The binder covered a largely helical surface of a Fido domain-containing protein from Halobacteria. Much of that surface lay along a helix near the target's C terminus, where nonpolar side chains were interspersed with charged ones, and the rest included an acidic stretch near the N terminus.

The target sequence was: MSQSLWYPSVDDVLEIHEDILAEYADTSPGVQNEGDIQFALDYIEQGHFGSVPETIHEKAFHLCRLLVANHPFVDGNKRTALNTTVVFYFLNGYEFDYDEEIREILKRLGTNEADVDEDTVVEYLQTHTKEIDLEEAIARWRNDLVEYGLDRLSDEPRDPND

The starting design, a three-helix minibinder of 92 residues, was: NESKDPKELILRFVRVLVKRAIRFIERRYGGSGIIDEMIKFLEESIEALKKKIEEYKKAGNYGAVHLLKFMLRAVEKLLKFFKELREEEDDD

Computed backbone of the complex, before any changes:
Amino acid sequence: MSQSLWYPSVDDVLEIHEDILAEYADTSPGVQNEGDIQFALDYIEQGHFGSVPETIHEKAFHLCRLLVANHPFVDGNKRTALNTTVVFYFLNGYEFDYDEEIREILKRLGTNEADVDEDTVVEYLQTHTKEIDLEEAIARWRNDLVEYGLDRLSDEPRDPND
Amino acid sequence: NESKDPKELILRFVRVLVKRAIRFIERRYGGSGIIDEMIKFLEESIEALKKKIEEYKKAGNYGAVHLLKFMLRAVEKLLKFFKELREEEDDD
Repeated sequence: MSQSLWYPSVDDVLEIHEDILAEYADTSPGVQNEGDIQFALDYIEQGHFGSVPETIHEKAFHLCRLLVANHPFVDGNKRTALNTTVVFYFLNGYEFDYDEEIREILKRLGTNEADVDEDTVVEYLQTHTKEIDLEEAIARWRNDLVEYGLDRLSDEPRDPND
Repeated sequence: NESKDPKELILRFVRVLVKRAIRFIERRYGGSGIIDEMIKFLEESIEALKKKIEEYKKAGNYGAVHLLKFMLRAVEKLLKFFKELREEEDDD
């Protein structure tokens, strides 16, 4: 079934990359080819020459693969690709809980992409993701803010006779 | 049709946050000073969001970080709106 999925924009990917740069001081900044970012995003949403990834896990694999293999940034491509994949899952209601195997997958995508078997990685993604109730998570954040903010207002003395 | 876009959901919940805060402030303080109290509430909300973003960063939940940053920007725009509204009241 073709779902109405949320897809990252180029700006989303650039923001995620900036977060990587801020966290890892030895990562060199720079965008080598923004068009490679746009291509990856178009590929997972619309496909290429009549072939489109169908499941969210197939889309996640190709998103990660294209961001790693095409090296759109000077540095930090693997970390940016991984975090973009995490964001793609989470905003579609999945929690991606990867393990050490992801490092080998990312390394192969960056050095020997042709050796990476799609079905094997898709199975890895399936077994390391779980559905979450994203709407409930957002509602909890809202309720926390209301409670925190209203508590602060409530702590101030009221005018006498109010 | 109705989008399940998480960013649109965030915007809807921010509107609910504002409505609840306005009703609480009106009930407790009446109509006087609503703009000033809303500014205070939004400033506190921004501080709470920044703390929550840092908590999720430390936990490695980068999906929540990304979405909470969008929420933070939405609340910051609302704060700016109320500050401009306060300036209009002062300008008679």

All structures and binding outcomes were computational predictions, and none was tested by experiment. At each step a swap was made in the baseline, the best design so far, and judged against it.

The first step, p.Asp5Thr, altered a loop residue just ahead of the binder's first helix that only grazed the target's Trp6. The predicted grip on the target tightened, and the variant became the baseline. Thr5 made a similarly light contact, now with the target's Ser4. Nearby, binder Leu9 gained the target's Leu134, while binder Lys7 and Ile10 lost contacts. Thr5's own contact hardly explained the gain, which may have come from a resettling of this end of the helix.

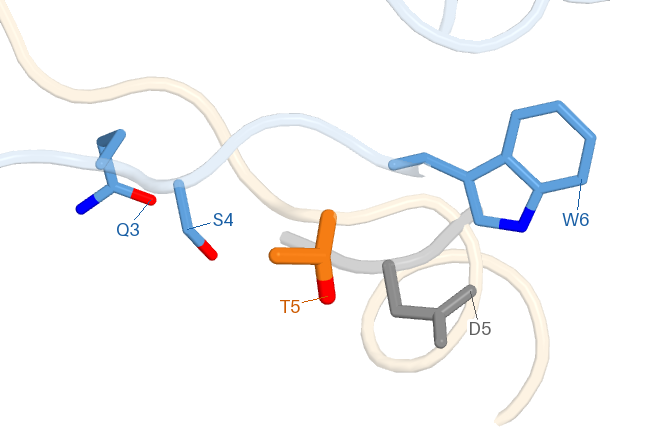
The p.Asp5Thr swap beside the target's Ser4 and Trp6, with the old side chain in gray, the new one in orange and target residues in blue. The close-ups each come from a single predicted structure, whose polar contacts are dashed; the text goes by what most predictions agree on, which may be fewer bonds.

In the second helix, p.Phe41Tyr added a hydroxyl to a ring that rested on the target's Val146, Gly149 and Leu150. Its effect was to reduce predicted binding sharply, and Phe41 was retained. Tyr41 still lay against the target's Gly149 and Leu150 and touched Leu153, but no longer Val146. It formed no hydrogen bond with the target, suggesting that this close, nonpolar site accommodated the hydroxyl poorly.

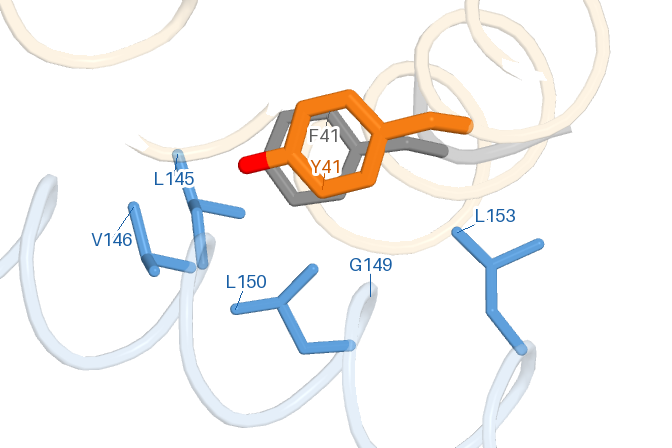
The p.Phe41Tyr swap with the target's Val146, Gly149, Leu150 and Leu153.

The swap p.Asn61Tyr fell in the loop before the third helix, where the asparagine brushed the target's Phe90. Following it, the target was expected to be bound about as well as by the baseline, which stood. Tyr61 found no lasting partner on the target, so the larger ring presumably had little to contribute.

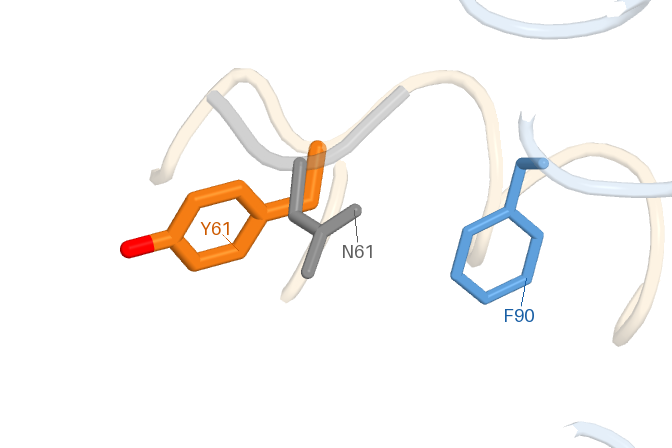
The p.Asn61Tyr swap near the target's Phe90.

In the third helix, p.Ala64Lys replaced a small residue lying against the target's Trp141. Taken alone, this variant was predicted to bind about as tightly as the baseline, and it was set aside. Lys64 reached the target's Phe90 as well as Trp141, but binder Lys52 and Tyr56 lost interactions with Trp141, and Lys52 also its salt bridge to the target's Asp144. The gains and losses may have cancelled.

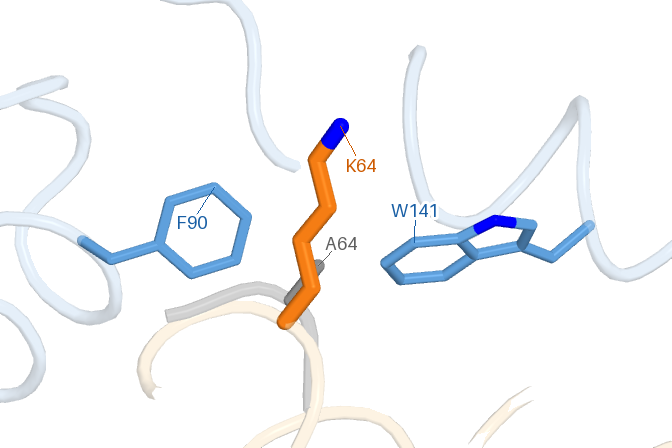
The p.Ala64Lys swap with the target's Phe90 and Trp141.

With p.Phe41Ile, the ring over the target's Val146, Gly149 and Leu150 was exchanged for a branched aliphatic side chain. Carrying this swap, the binder was predicted to bind far worse than the baseline, and the change was dropped. No bound arrangement could be modelled with confidence, so no new contacts could be assigned. Together with the tyrosine result, this suggested that the site needed both a flat shape and a nonpolar edge. Glycine leaves a hollow on a helix surface, which a phenyl ring is well suited to cover.

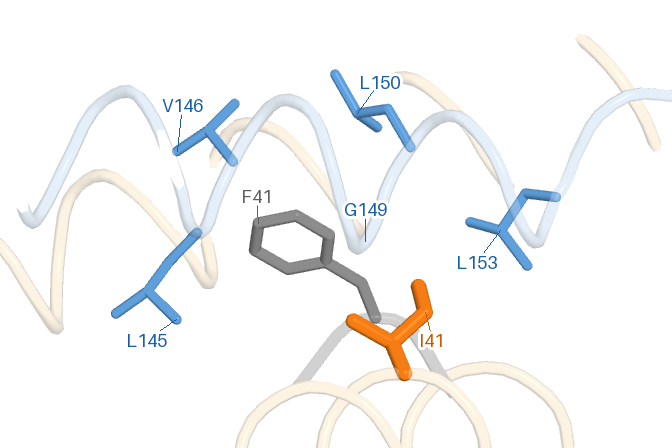
The p.Phe41Ile swap with the target's Val146, Gly149 and Leu150.

In the first helix, p.Arg20Lys changed a residue that hydrogen-bonded to the target's Asn143, leaned on Val146 and lay near the like-charged Arg142. The modelled grip neither tightened nor loosened appreciably, and the arginine stayed. Lys20 lost the hydrogen bond but preserved both the packing and the closeness of positive charges, which implied that the bond was worth little.

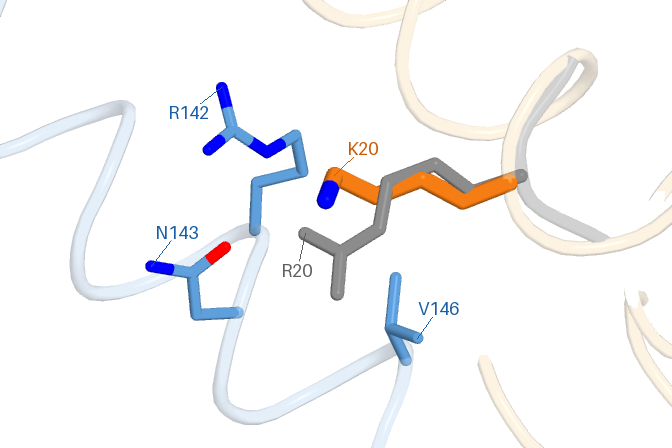
The p.Arg20Lys swap with the target's Arg142, Asn143 and Val146.

The next step, p.Glu44Tyr, concerned a second-helix residue that lay against the target's Arg152 and formed a salt bridge with it. The swap boosted predicted binding and joined Thr5 in the baseline. Tyr44 spread across the target's Tyr148, Arg152, Leu153 and Glu156, and hydrogen-bonded to the last of these. Binder Lys40 also gained a salt bridge to Glu156, and binder Lys4 one to the target's Glu135. The broader packing probably outweighed the lost ion pair, and here, unlike at position 41, the hydroxyl had a polar partner.

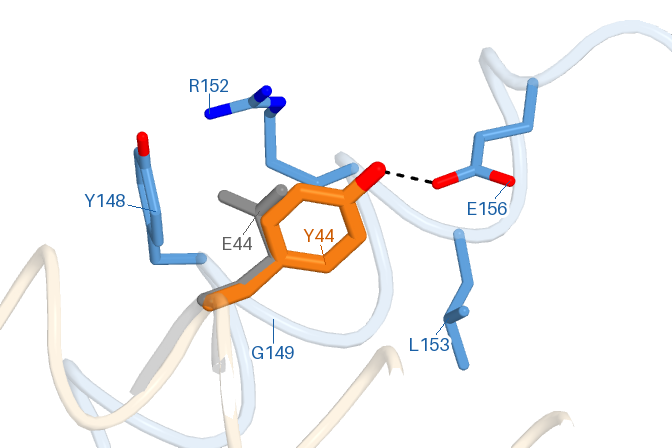
The p.Glu44Tyr swap with the target's Tyr148, Arg152, Leu153 and Glu156.

Further along that helix, p.Leu49Val shortened a side chain in contact with the target's Leu145. After this swap, the target was expected to be bound less well than by the baseline, so the leucine was kept. Val49 still touched Leu145, but contacts shifted around the binder's N terminus, where Lys4 and Arg12 lost their salt bridges to the target's Glu135. Valine is smaller and less favorable in helices, and may have supported the bundle less well.

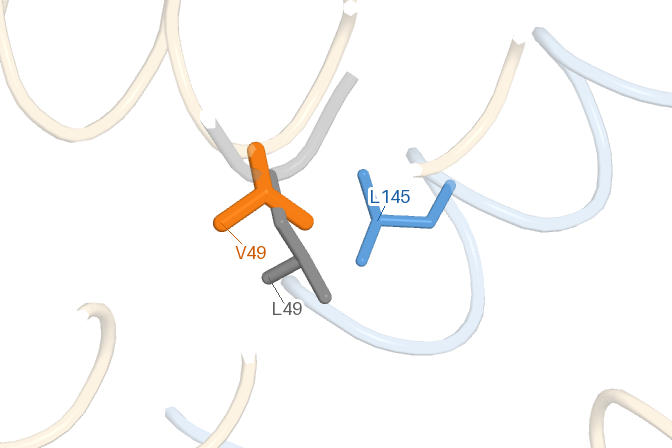
The p.Leu49Val swap beside the target's Leu145.

The swap p.Tyr29Phe removed the hydroxyl from a first-helix ring that rested on the target's Arg158. On its own, the variant was computed to bind about as tightly as the baseline and was not adopted. Phe29 held on to Arg158 and added the target's Leu153, so the hydroxyl appeared dispensable.

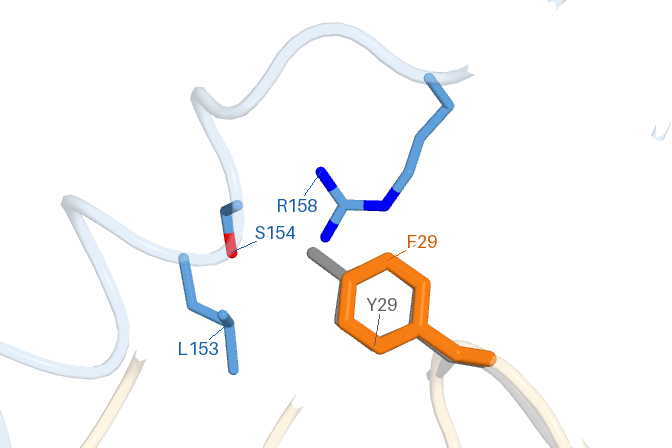
The p.Tyr29Phe swap with the target's Leu153 and Arg158.

In the second helix, p.Lys57Arg altered a residue that formed a salt bridge with the target's Asp19. With arginine there, the binder was predicted to bind much like the baseline, which remained in place. Arg57 made the same bridge, and either basic side chain seemed adequate.

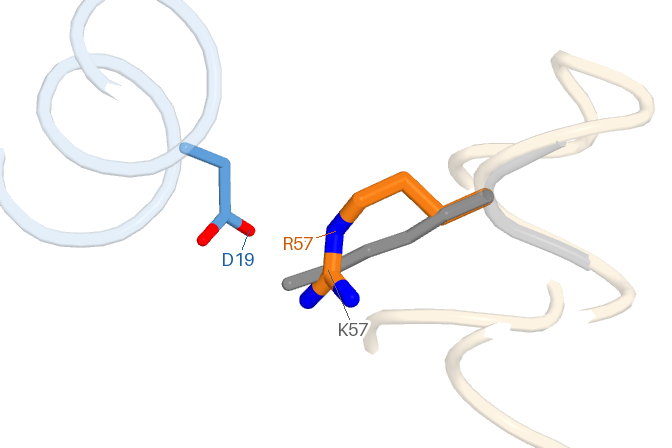
The p.Lys57Arg swap facing the target's Asp19.

The swap p.Arg20Lys was then made in the baseline containing Tyr44, where the arginine still bonded to the target's Asn143 and touched Val146, close to Arg142. The predicted grip was again essentially unchanged, and the swap was not kept. As before, Lys20 gave up the hydrogen bond and retained the packing, supporting the view that the bond was incidental.

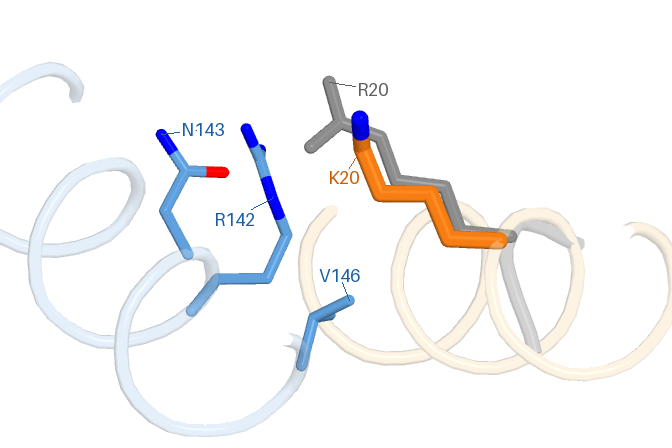
The p.Arg20Lys swap in the Tyr44 background, with the target's Arg142, Asn143 and Val146.

In the third helix, p.Phe70Tyr modified a ring nestled against the target's Trp6 and Leu91. This left predicted binding much as it was, and Phe70 stayed. Tyr70 preserved those contacts and hydrogen-bonded to the target's Asp12, while binder Leu67 lost touch with Leu91. A polar partner probably made the hydroxyl tolerable, although the new bond brought no evident advantage.

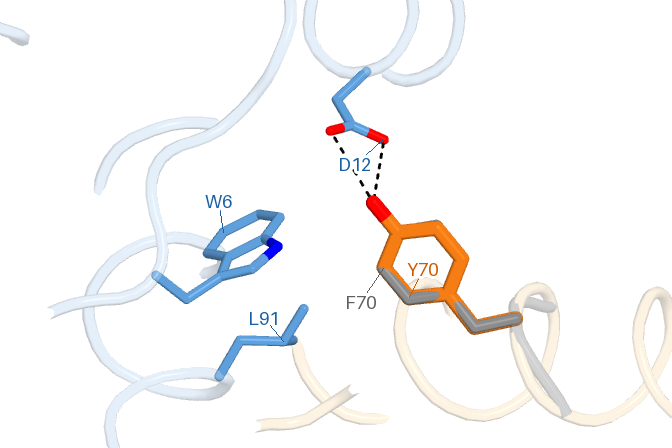
The p.Phe70Tyr swap with the target's Trp6, Asp12 and Leu91.

In the same helix, p.Leu68Val trimmed a side chain that lay on the target's Trp141. Following the swap, the target was predicted to be held more weakly than by the baseline, and the variant was discarded. Val68 still met Trp141, but binder Lys52 lost its contacts with that residue and with the target's Asp144, and binder Tyr44 came away from the target's Tyr148. The shorter, branched residue may have disturbed the seating of the neighboring second helix.

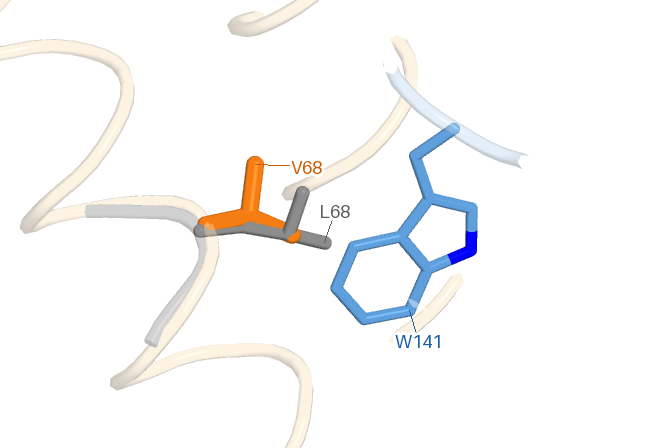
The p.Leu68Val swap against the target's Trp141.

The swap p.Leu17Ser put a small polar residue in the first helix, where leucine lightly touched the target's Arg142, Leu145 and Val146. Taken alone, the variant was expected to bind less tightly than the baseline, so Leu17 was retained. Ser17 skimmed Arg142 and Val146 but fell short of Leu145, and binder Leu9 lost the target's Leu134 and Ile138. Despite its light contacts, the leucine probably filled nonpolar space between the binder's helices and the target.

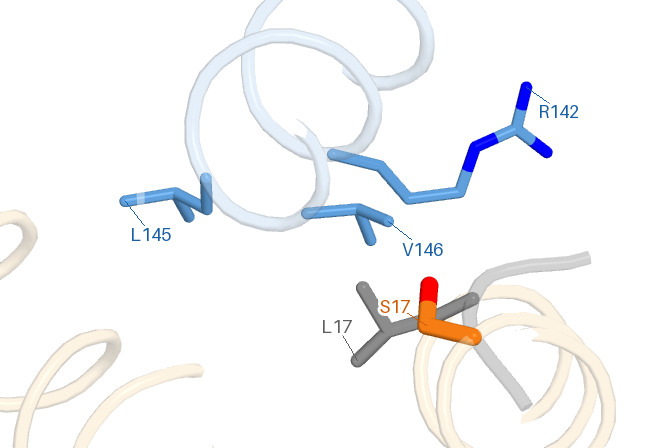
The p.Leu17Ser swap with the target's Arg142, Leu145 and Val146.

In the N-terminal loop, p.Lys4Ile replaced a lysine that formed a salt bridge with the target's Glu135. Carrying isoleucine, the binder was predicted to bind about as well as the baseline, which was left unchanged. Ile4 only brushed Glu135. The bridge had also vanished in other neutral variants, and was probably too peripheral to matter much.

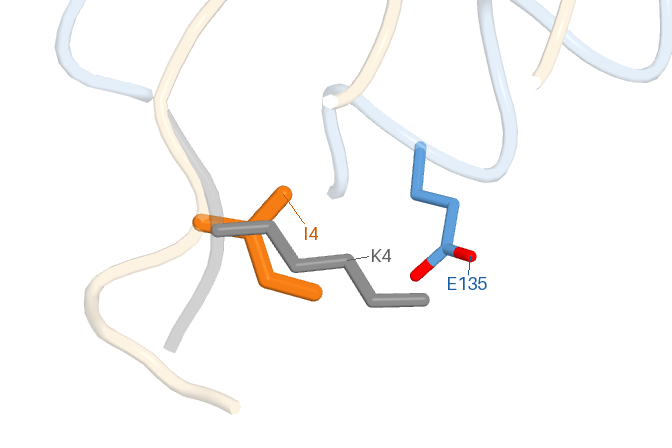
The p.Lys4Ile swap near the target's Glu135.

The best design overall was therefore p.Asp5Thr/p.Glu44Tyr, which was predicted to bind far better than the starting design, through a confidently modelled interface.

Its sequence was: NESKTPKELILRFVRVLVKRAIRFIERRYGGSGIIDEMIKFLEYSIEALKKKIEEYKKAGNYGAVHLLKFMLRAVEKLLKFFKELREEEDDD

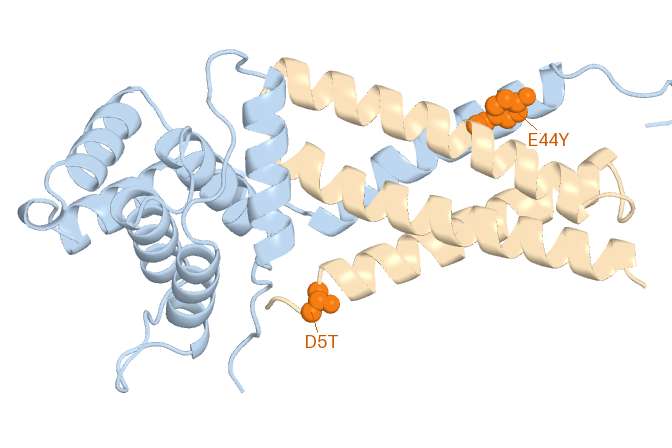
The final complex, with the target in pale blue, the binder in pale orange and the side chains of p.Asp5Thr/p.Glu44Tyr as orange spheres.

Overall, the predictions favored a binder that covered the target's helix from Trp141 to Leu153 with well-fitted nonpolar and aromatic side chains. Binder position 41 called for phenylalanine over the target's Gly149, and position 44 for tyrosine, able to pack broadly and reach the target's Glu156. Leucine was preferred at binder positions 17, 49 and 68, around the target's Leu145 and Trp141, and threonine over aspartate at position 5, for less clear reasons. The margins were more permissive: binder positions 20 and 57 accepted lysine or arginine, and 29 and 70 either phenylalanine or tyrosine, while the swaps at 4, 61 and 64 made little difference. The changes to avoid, on these predictions, were shrinking those leucines and, above all, giving position 41 a hydroxyl or a branched side chain in place of its plain ring.